Designing a minibinder against a bacterial response regulator domain

How do you get a small protein to settle on a surface where greasy side chains, charged groups and exposed backbone lie side by side? Covering nonpolar surface is generally favorable, but any polar group that loses its water needs a new partner. That is the problem posed by this target, a response regulatory domain-containing protein from Bacteria candidate phyla.

The target sequence: MPTILIADDEPNIVELVRVTLEDERILIVEALDGETALALAETHRPDLVLLDVHLPDVSGLEVCAQLRRDARFASMRIVMLTAAAQDDDVVRGLAAGADHYLTKPFSPVRLLGLIETLLPHSVVWQRG

The starting binder, 63 residues long: PDEDEKIFERVYELVYYFLNGGEFDSGDLKEIIIAARSRFGDVRYRRKLQKWLDLVEEYSKSQ

In silico complex, binder last:
């Protein structure tokens, strides 16, 4: 079953993203910090990670780099979430191995479409 | 279509800021979501709007 990890330190935002993405064909796991995100990545092997740049214990950029250095996660898709689309954060995220970057509050239509593109057999947003 | 997506995105933003500590009245936000939901014939939008309404209602009760 396709699995999405949501890593963000704001519980209400994690819940909003979760209910927006909910589909019977996907599993969603949630982390409120980087340590938990890394542990869940190891146990669940998510196909996609939505990763906040700012986590309370460690930078999301560091989490992204660590995931990319681990060969077990070579096919994992990583989408960085940020409060602002600053050139430095975007450049650092791409250098750390992120596949995409979204600024908060990100478009739900774009997010659902991206999930459908990255996980083509899990979400059928555009087909209705 | 484009206008429908803009409305959908705007409602999401309002819910986002409300849940992130915004000072928006929960009753007003619920009315906005309900109005948006009634505008959409497309079940995909209506289902997500319903989920957002439920979340706002739950959050309001826990405050």
């Amino acid at each position: 079953m396709p699995t999405i990890l949501i890593a963000d330190d704001e519980p209400n935002i994690v819940e909003l993203v979760r209910v927006t993405l909910e589909d019977e064909r996907i599993l969603i796991v949630e982390a409120l910090d980087g340590e938990t995100a890394l542990a869940l990545a190891e146990t669940h092997r998510p196909d996609l990670v939505l990763l906040d740049v700012h986590l309370p214990d460690v930078s999301g950029l560091e989490v992204c780099a660590q995931l990319r250095r681990d060969a077990r996660f070579a096919s994992m898709r990583i989408v960085m979430l940020t409060a602002a689309a600053q050139d430095d954060d975007v450049v650092r995220g791409l250098a750390a191995g992120a596949d995409h970057y979204l600024t908060k509050p990100f478009s739900p239509v774009r997010l659902l479409g991206l999930i459908e593109t990255l996980l083509p057999h899990s979400v059928v947003w555009q087909r209705g | 279509p484009d206008e429908d997506e803009k409305i959908f995105e705007r409602v999401y933003e309002l819910v986002y800021y409300f849940l992130n500590g915004g000072e928006f009245d929960s009753g007003d936000l619920k009315e906005i979501i309900i109005a948006a939901r009634s505008r959409f014939g497309d079940v995909r939008y209506r289902r997500k709007l319903q989920k957002w309404l439920d979340l706002v209602e739950e959050y309001s009760k826990s405050q």

All structures and effects on binding described here are computed predictions, and none is a laboratory measurement.

The binder meets the target with its first and third helices. Each round makes one or two mutations in the reference, meaning the best design so far, and is compared with it. Mutations are always in the binder.

Round 1. What do N20Y and Y45I do? Binder N20, on helix 1, only grazes target E10 and I13, while Y45, on helix 3, rests on target W125.

Result: The pair is predicted to be tolerated, with no real gain, so the reference stays. The tyrosine packs against target E10 and I13, and the isoleucine keeps the contact with target W125. Losses elsewhere, including a backbone hydrogen bond from binder L19 to target N12, may cancel the added packing.

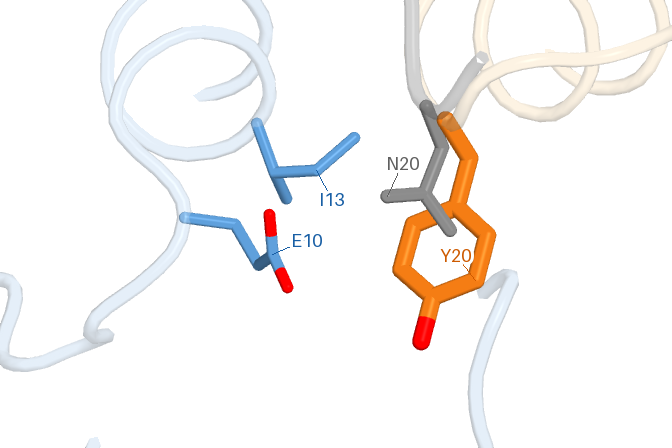
N20Y beside target E10 and I13, with the old side chain in gray, the new one in orange and target residues in blue. Here and below, any dashes link polar atoms that lie close in one sampled model; only those that persist from model to model count as bonds in the text.

Round 2. How do E9W and Y12R fare on helix 1? Binder E9 hydrogen-bonds to target S107 and touches target P108 and V109. Binder Y12 lies against target L16, F106 and P108.

Result: Predicted affinity falls sharply, and the binder can no longer be placed reliably. Losing a hydrogen bond and pushing a charge into a nonpolar patch could each contribute.

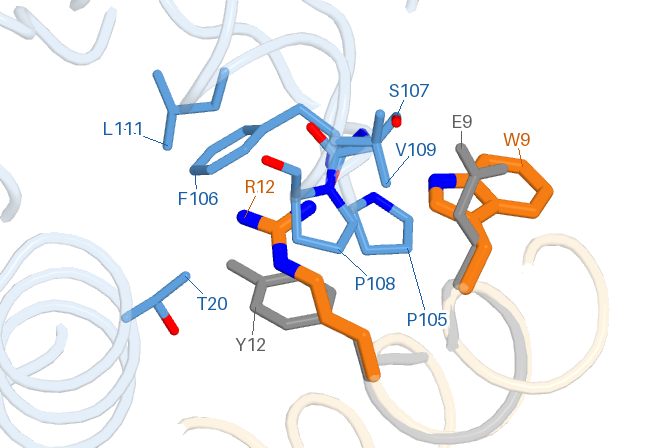
Y12R and E9W laid onto the reference pose, near target F106, S107, P108 and V109.

Round 3. What about Y12L with W52Y? Binder Y12 covers that nonpolar patch, and W52, on helix 3, hydrogen-bonds to target T20 and touches target P108.

Result: The design ranks far lower. The binder shifts, and the leucine reaches only target P108. The new tyrosine still bonds to target T20 and lies against target L16 and V19, so the missing ring at position 12 is the likelier cause.

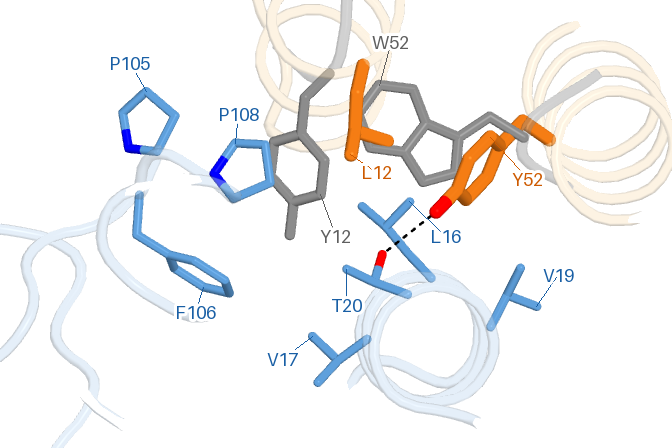
Y12L and W52Y with target L16, V19, T20, F106 and P108.

Round 4. What happens with Y16W and W52A? Binder Y16, on helix 1, contacts target I13, L16 and P105, while binder W52 supplies the hydrogen bond to target T20.

Result: The pair is predicted to be very damaging, and no dependable pose emerges. Alanine cannot make that bond and tryptophan may crowd position 16, but the effects cannot be separated.

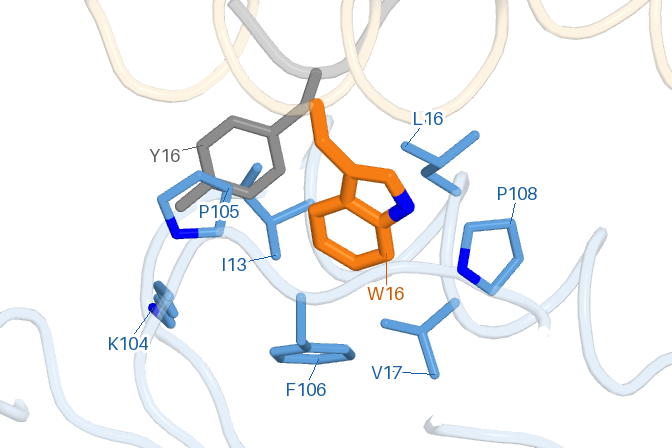
Y16W among target I13, L16, K104 and P105.

Round 5. What do K48N and K51L do on helix 3? Binder K48 hydrogen-bonds to the backbone of target T20 and E22 and touches target L112 and W125. Binder K51 rests on target V19 and forms a salt bridge with target E22.

Result: Predicted affinity decreases greatly. Both new side chains only skim the target, and the lysines' polar interactions vanish. Asparagine is probably too short to reach the target backbone.

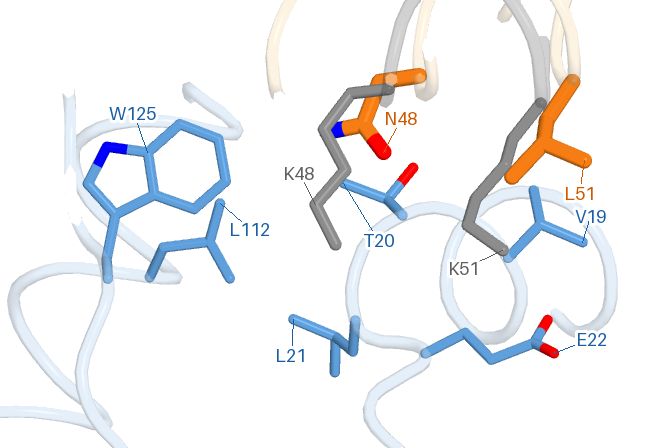
K48N and K51L near target V19, T20, E22 and W125.

Round 6. How does helix 3 respond to R44I and L55I? Binder R44 lies along the target's tail, bonding to its backbone at W125 and Q126. Binder L55 touches target E15 and L16.

Result: This variant ranks lower. Binder I44 finds no lasting contact, and I55 trades target L16 for V19. Isoleucine may lack the reach to engage the tail, though either mutation could be responsible.

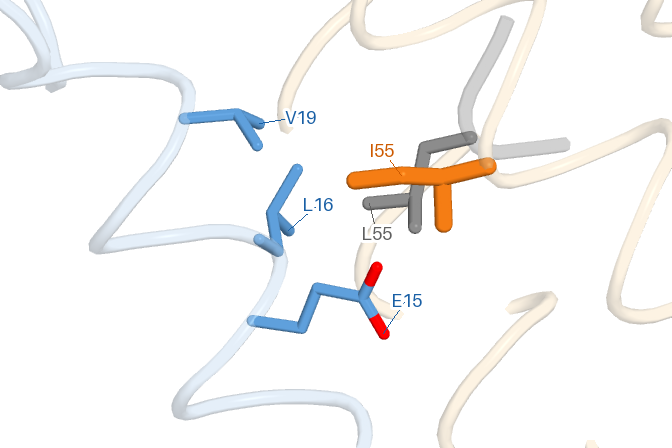
L55I with target E15, L16 and V19.

Round 7. What if Y12D accompanies N20Y? Binder Y12 sits on target L16, F106 and P108, and binder N20 brushes target E10 and I13.

Result: Predicted affinity falls steeply, leaving the binder's position uncertain. Since N20Y is tolerated in round 1, suspicion falls on the aspartate, whose charge would be costly to bury against nonpolar side chains.

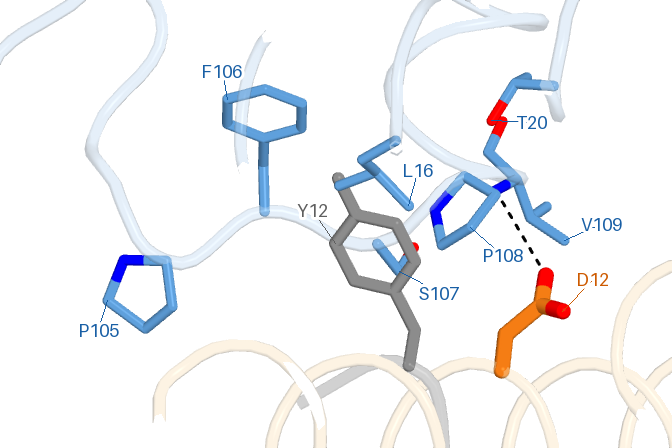
Y12D with target L16, F106 and P108.

Round 8. Does E58R make a difference? Binder E58, on helix 3, has no persistent contact with the target.

Result: Predicted affinity rises, and E58R joins the reference. The arginine forms a salt bridge with target E15. Offering that acid an opposite charge apparently outweighs any repulsion from nearby target R18.

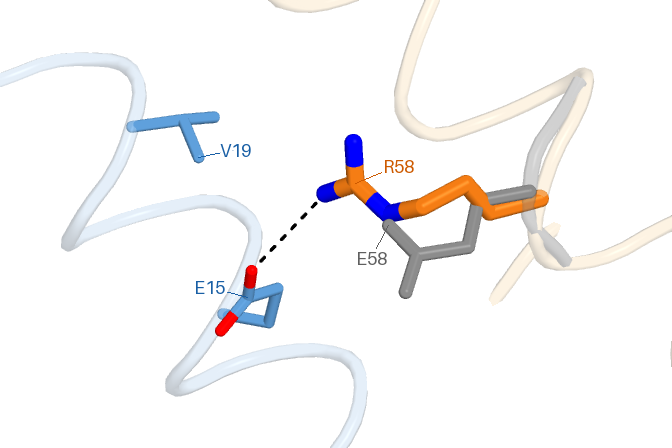
E58R near target E15 and V19.

Round 9. What comes of K51W and W52T? Binder K51 meets target V19 and E22. In this reference, binder W52 covers target L16 and P108 and bonds to target T20.

Result: The design ranks much lower. The new tryptophan lies on target V19 and E22 without the salt bridge, and the threonine hardly reaches target L16. Binder K48 also loses its bond to the target backbone at E22. Removing the large ring at 52 plausibly leaves a gap.

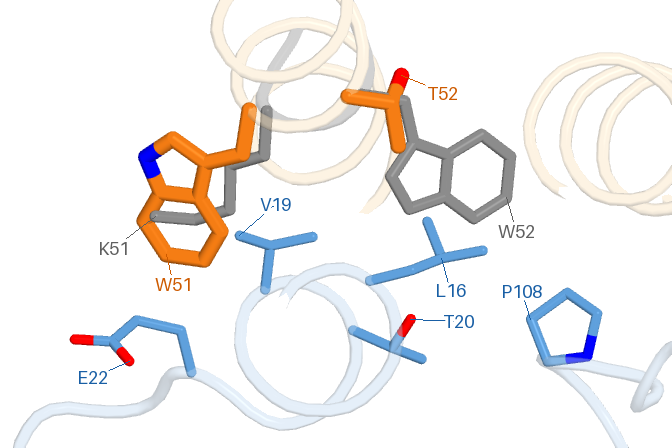
W52T and K51W with target L16, V19, T20, E22 and P108.

Round 10. Where do L19N and R47K lead? Binder L19, on helix 1, touches target L16 and makes a backbone hydrogen bond to target N12. Binder R47, on helix 3, just brushes target G128.

Result: Predicted affinity decreases markedly. Neither new residue holds a contact, and the binder moves, breaking the bond from its E9 to target S107. Since R47 has so little contact to lose, the leucine probably matters more.

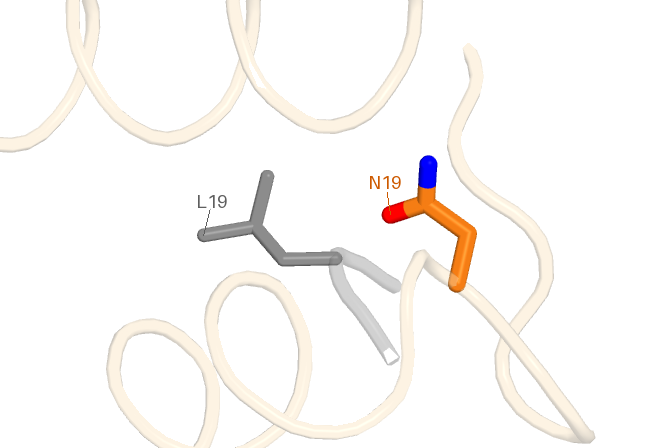
L19N, with the earlier binder laid onto the new pose.

Round 11. What is the effect of R44F with K51A? Binder R44 lies against target W125 and Q126, bonding to the latter's backbone. Binder K51 touches target V19 and pairs with target E22.

Result: The pair is predicted to be advantageous, and both mutations are carried forward. The phenylalanine nestles among target L112, W125, Q126 and R127, while binder D42 gains contact with target R127 and the backbone of G128. The alanine still touches target V19. Better packing at the tail is the likely benefit, though neither mutation is tested alone. The salt bridge at 51 appears dispensable, which points to positions 48 and 52 in rounds 5 and 9.

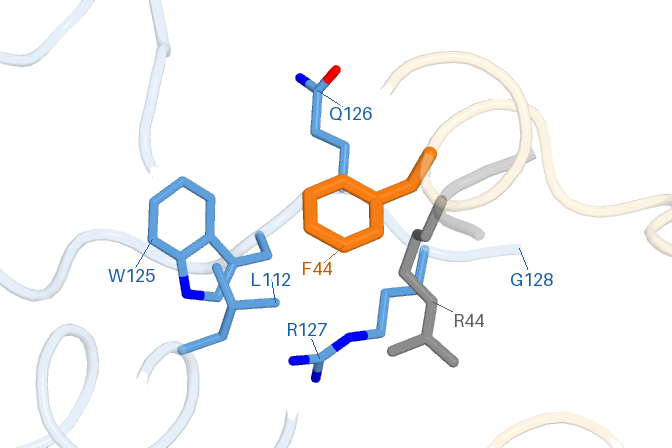
R44F with target L112 and W125 through G128.

Round 12. What does K48Q do alone? Binder K48 rests on target T20 and bonds to the target backbone at T20 and E22.

Result: There is a large fall in predicted affinity. Glutamine keeps the bond to target T20 but loses the one to E22. A target helix ends here, and the exposed carbonyl oxygens at such an end tend to attract positive charge, which a neutral amide cannot supply.

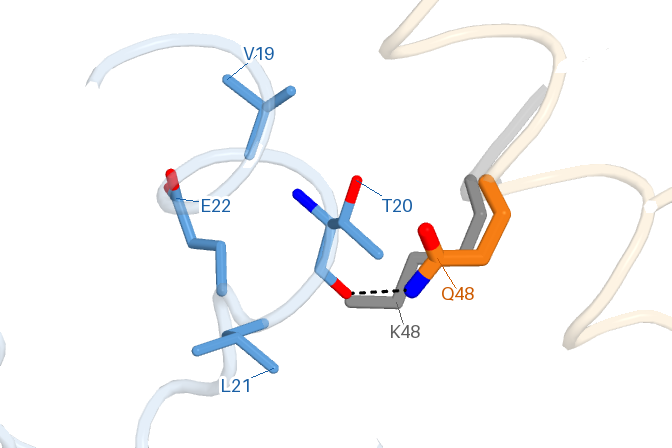
K48Q beside target V19, T20, L21 and E22.

Round 13. How about F8E and D42H? Binder F8, on helix 1, covers target P108, V109 and L112. Binder D42, in a loop, touches target R127 and bonds to the backbone of target G128.

Result: The variant ranks far lower. The glutamate retains only target P108, and the histidine stays by target R127 without the backbone bond. Placing an acid on a nonpolar surface and removing one beside an arginine could both hurt.

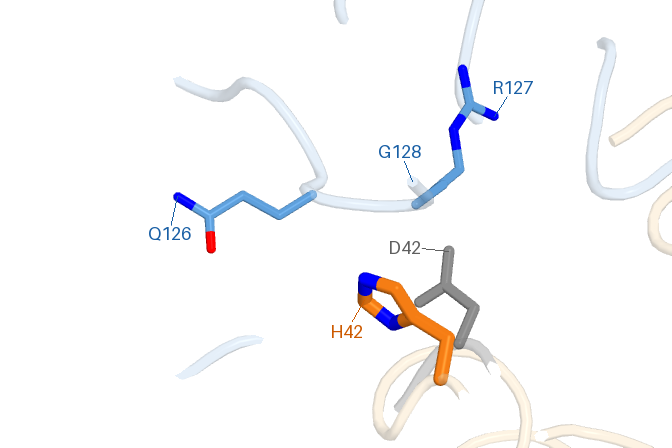
D42H near target Q126, R127 and G128.

Round 14. What follows from Y12Q and K48L? Binder Y12 occupies the patch at target L16, F106 and P108, and binder K48 engages the target backbone at T20 and E22.

Result: Together they are predicted to be severely damaging. There is no trustworthy pose to inspect, but the outcome fits a need for a ring at 12 and a positive charge at 48.

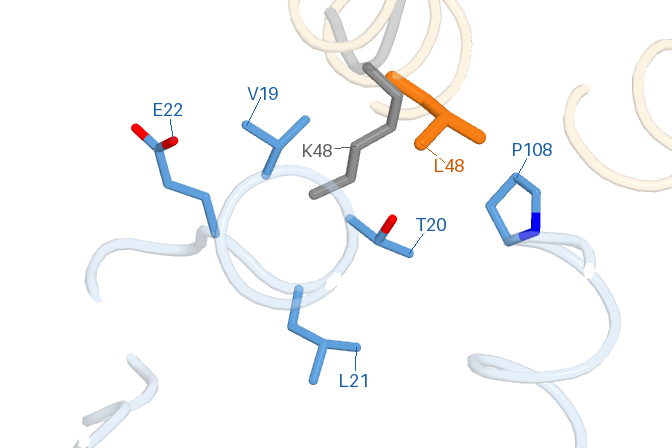
K48L with target V19, T20, L21, E22 and P108.

Round 15. And K48A by itself? This trims the lysine that bonds to the backbone of target T20 and E22 down to a methyl group.

Result: Predicted affinity decreases steeply. The binder repositions, bringing the alanine against target P108 and separating binder E9 from its hydrogen-bond partner, target S107. The lysine seems to help align the whole interface.

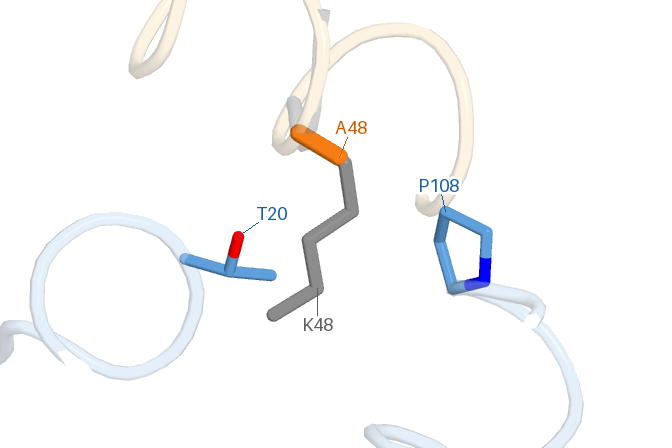
K48A near target T20 and P108, with the earlier binder laid onto the new pose.

Round 16. What do E9D and Y12F change? Binder E9 bonds to target S107 and touches target P108 and V109, while binder Y12 lies on target L16, F106 and P108.

Result: Predicted affinity increases, and both mutations enter the reference. The aspartate keeps the bond to target S107 and adds one to the backbone of target V109. The phenylalanine preserves the tyrosine's contacts. The shorter acid may fit better, and the patch seems not to need a hydroxyl, but the credit cannot be divided.

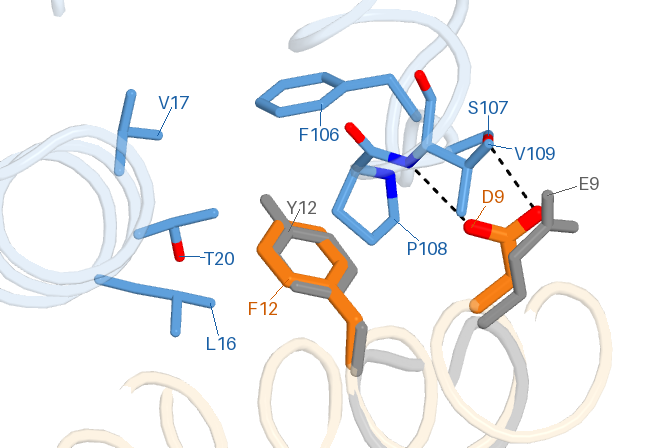
Y12F and E9D with target L16, F106, S107, P108 and V109.

Round 17. How do K48R and A51S compare with the reference? Binder K48 bonds to the target backbone at T20 and E22, and binder A51 touches target V19.

Result: Predicted affinity is essentially unchanged, and the reference stays. Arginine makes the same backbone bonds, and serine still meets target V19. This supports the idea that position 48 needs a long, positively charged hydrogen-bond donor.

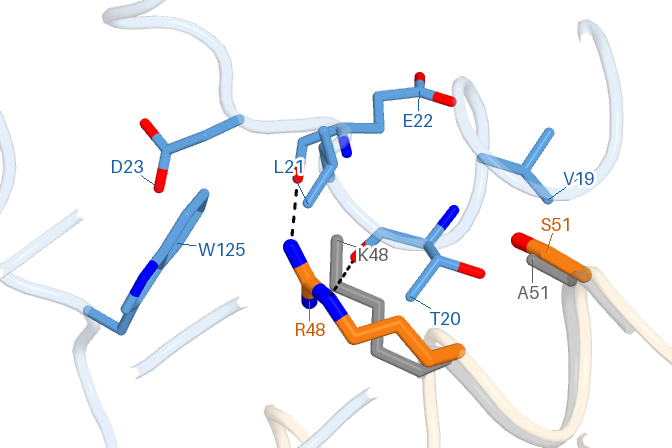
K48R and A51S beside target V19, T20 and E22.

Round 18. What happens to helix 1 with F12P and E13L? Binder F12 contacts target L16, F106 and P108, and binder E13 touches target P105.

Result: The design ranks much lower. Proline loses target F106, while leucine keeps target P105. Neighboring binder residues Y16, Y17 and L19 also lose contacts. Proline removes the aromatic ring and may distort the helix, making it the likelier culprit.

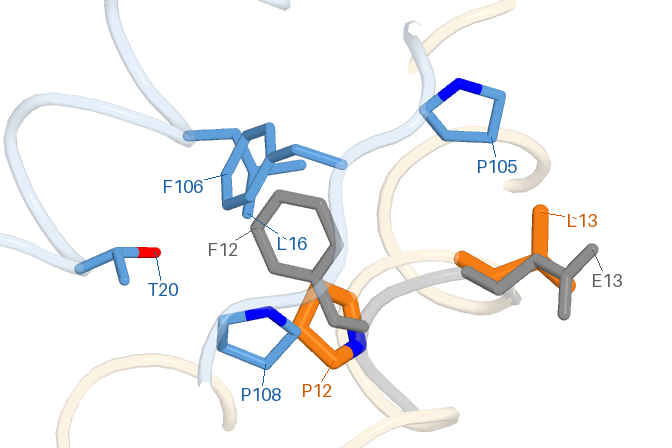
F12P and E13L with target L16, P105, F106 and P108.

Round 19. What does W52Y do on its own? Binder W52 lies against target L16 and P108 and hydrogen-bonds to target T20.

Result: The mutation is predicted to be tolerated, ranking about level with the reference, and is not kept. Tyrosine maintains the bond to target T20 and packs against target L16 and V19. Either ring seems able to do the job, which strengthens the case against Y12L in round 3.

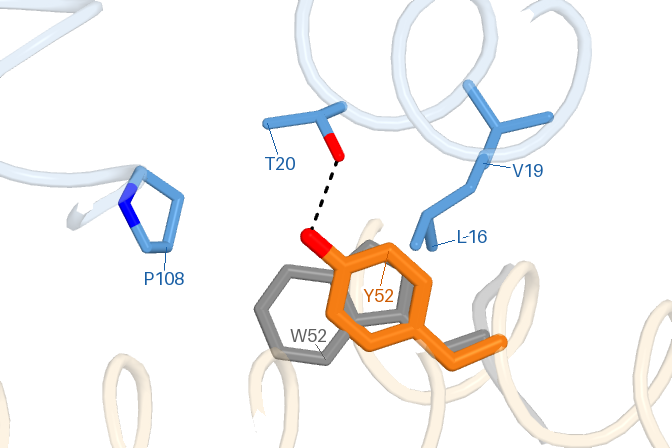
W52Y with target L16, V19, T20 and P108.

The best design overall comes from round 16 and carries E9D, Y12F, R44F, K51A and E58R. It ranks far higher than the start, and its interface is predicted with confidence.

Its sequence: PDEDEKIFDRVFELVYYFLNGGEFDSGDLKEIIIAARSRFGDVFYRRKLQAWLDLVERYSKSQ

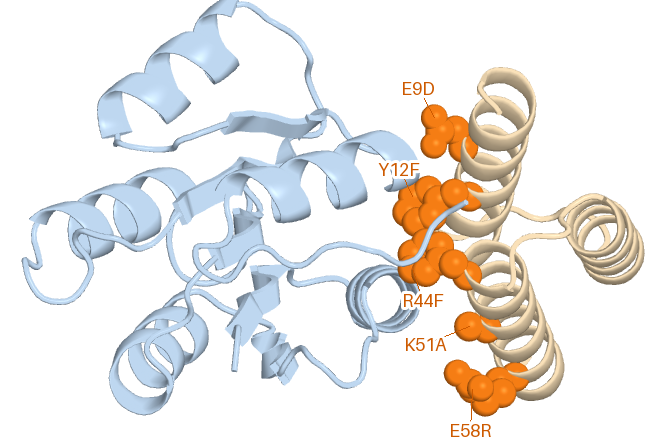
The final complex, with the target in pale blue, the binder in pale orange and the side chains that differ from the start as orange spheres.

What does this target want from a binder? The predictions favor a nonpolar center over target L16, F106 and P108. That means an aromatic ring at binder position 12, phenylalanine or tyrosine, and a ring at 52 that can also hydrogen-bond to target T20, tryptophan or tyrosine. Binder F8, Y16 and L19 surround this center and look worth keeping, although each is only changed as part of a pair.

Around the center, the predictions favor well-matched polar groups: lysine or arginine at binder position 48 for the target backbone at T20 and E22, aspartate at 9 for target S107 and V109, and arginine at 58 for target E15. The target's tail appears to suit phenylalanine at binder position 44, supported by D42, while position 51 can be small. Among the mutations kept, only E58R is shown to raise predicted affinity by itself.

The clearest thing to avoid is a neutral residue at 48, since every design with one ranks far lower. The predictions also disfavor designs with a nonaromatic residue at 12, a small one at 52, or a polar one in place of the hydrophobic side chains at 8 and 19.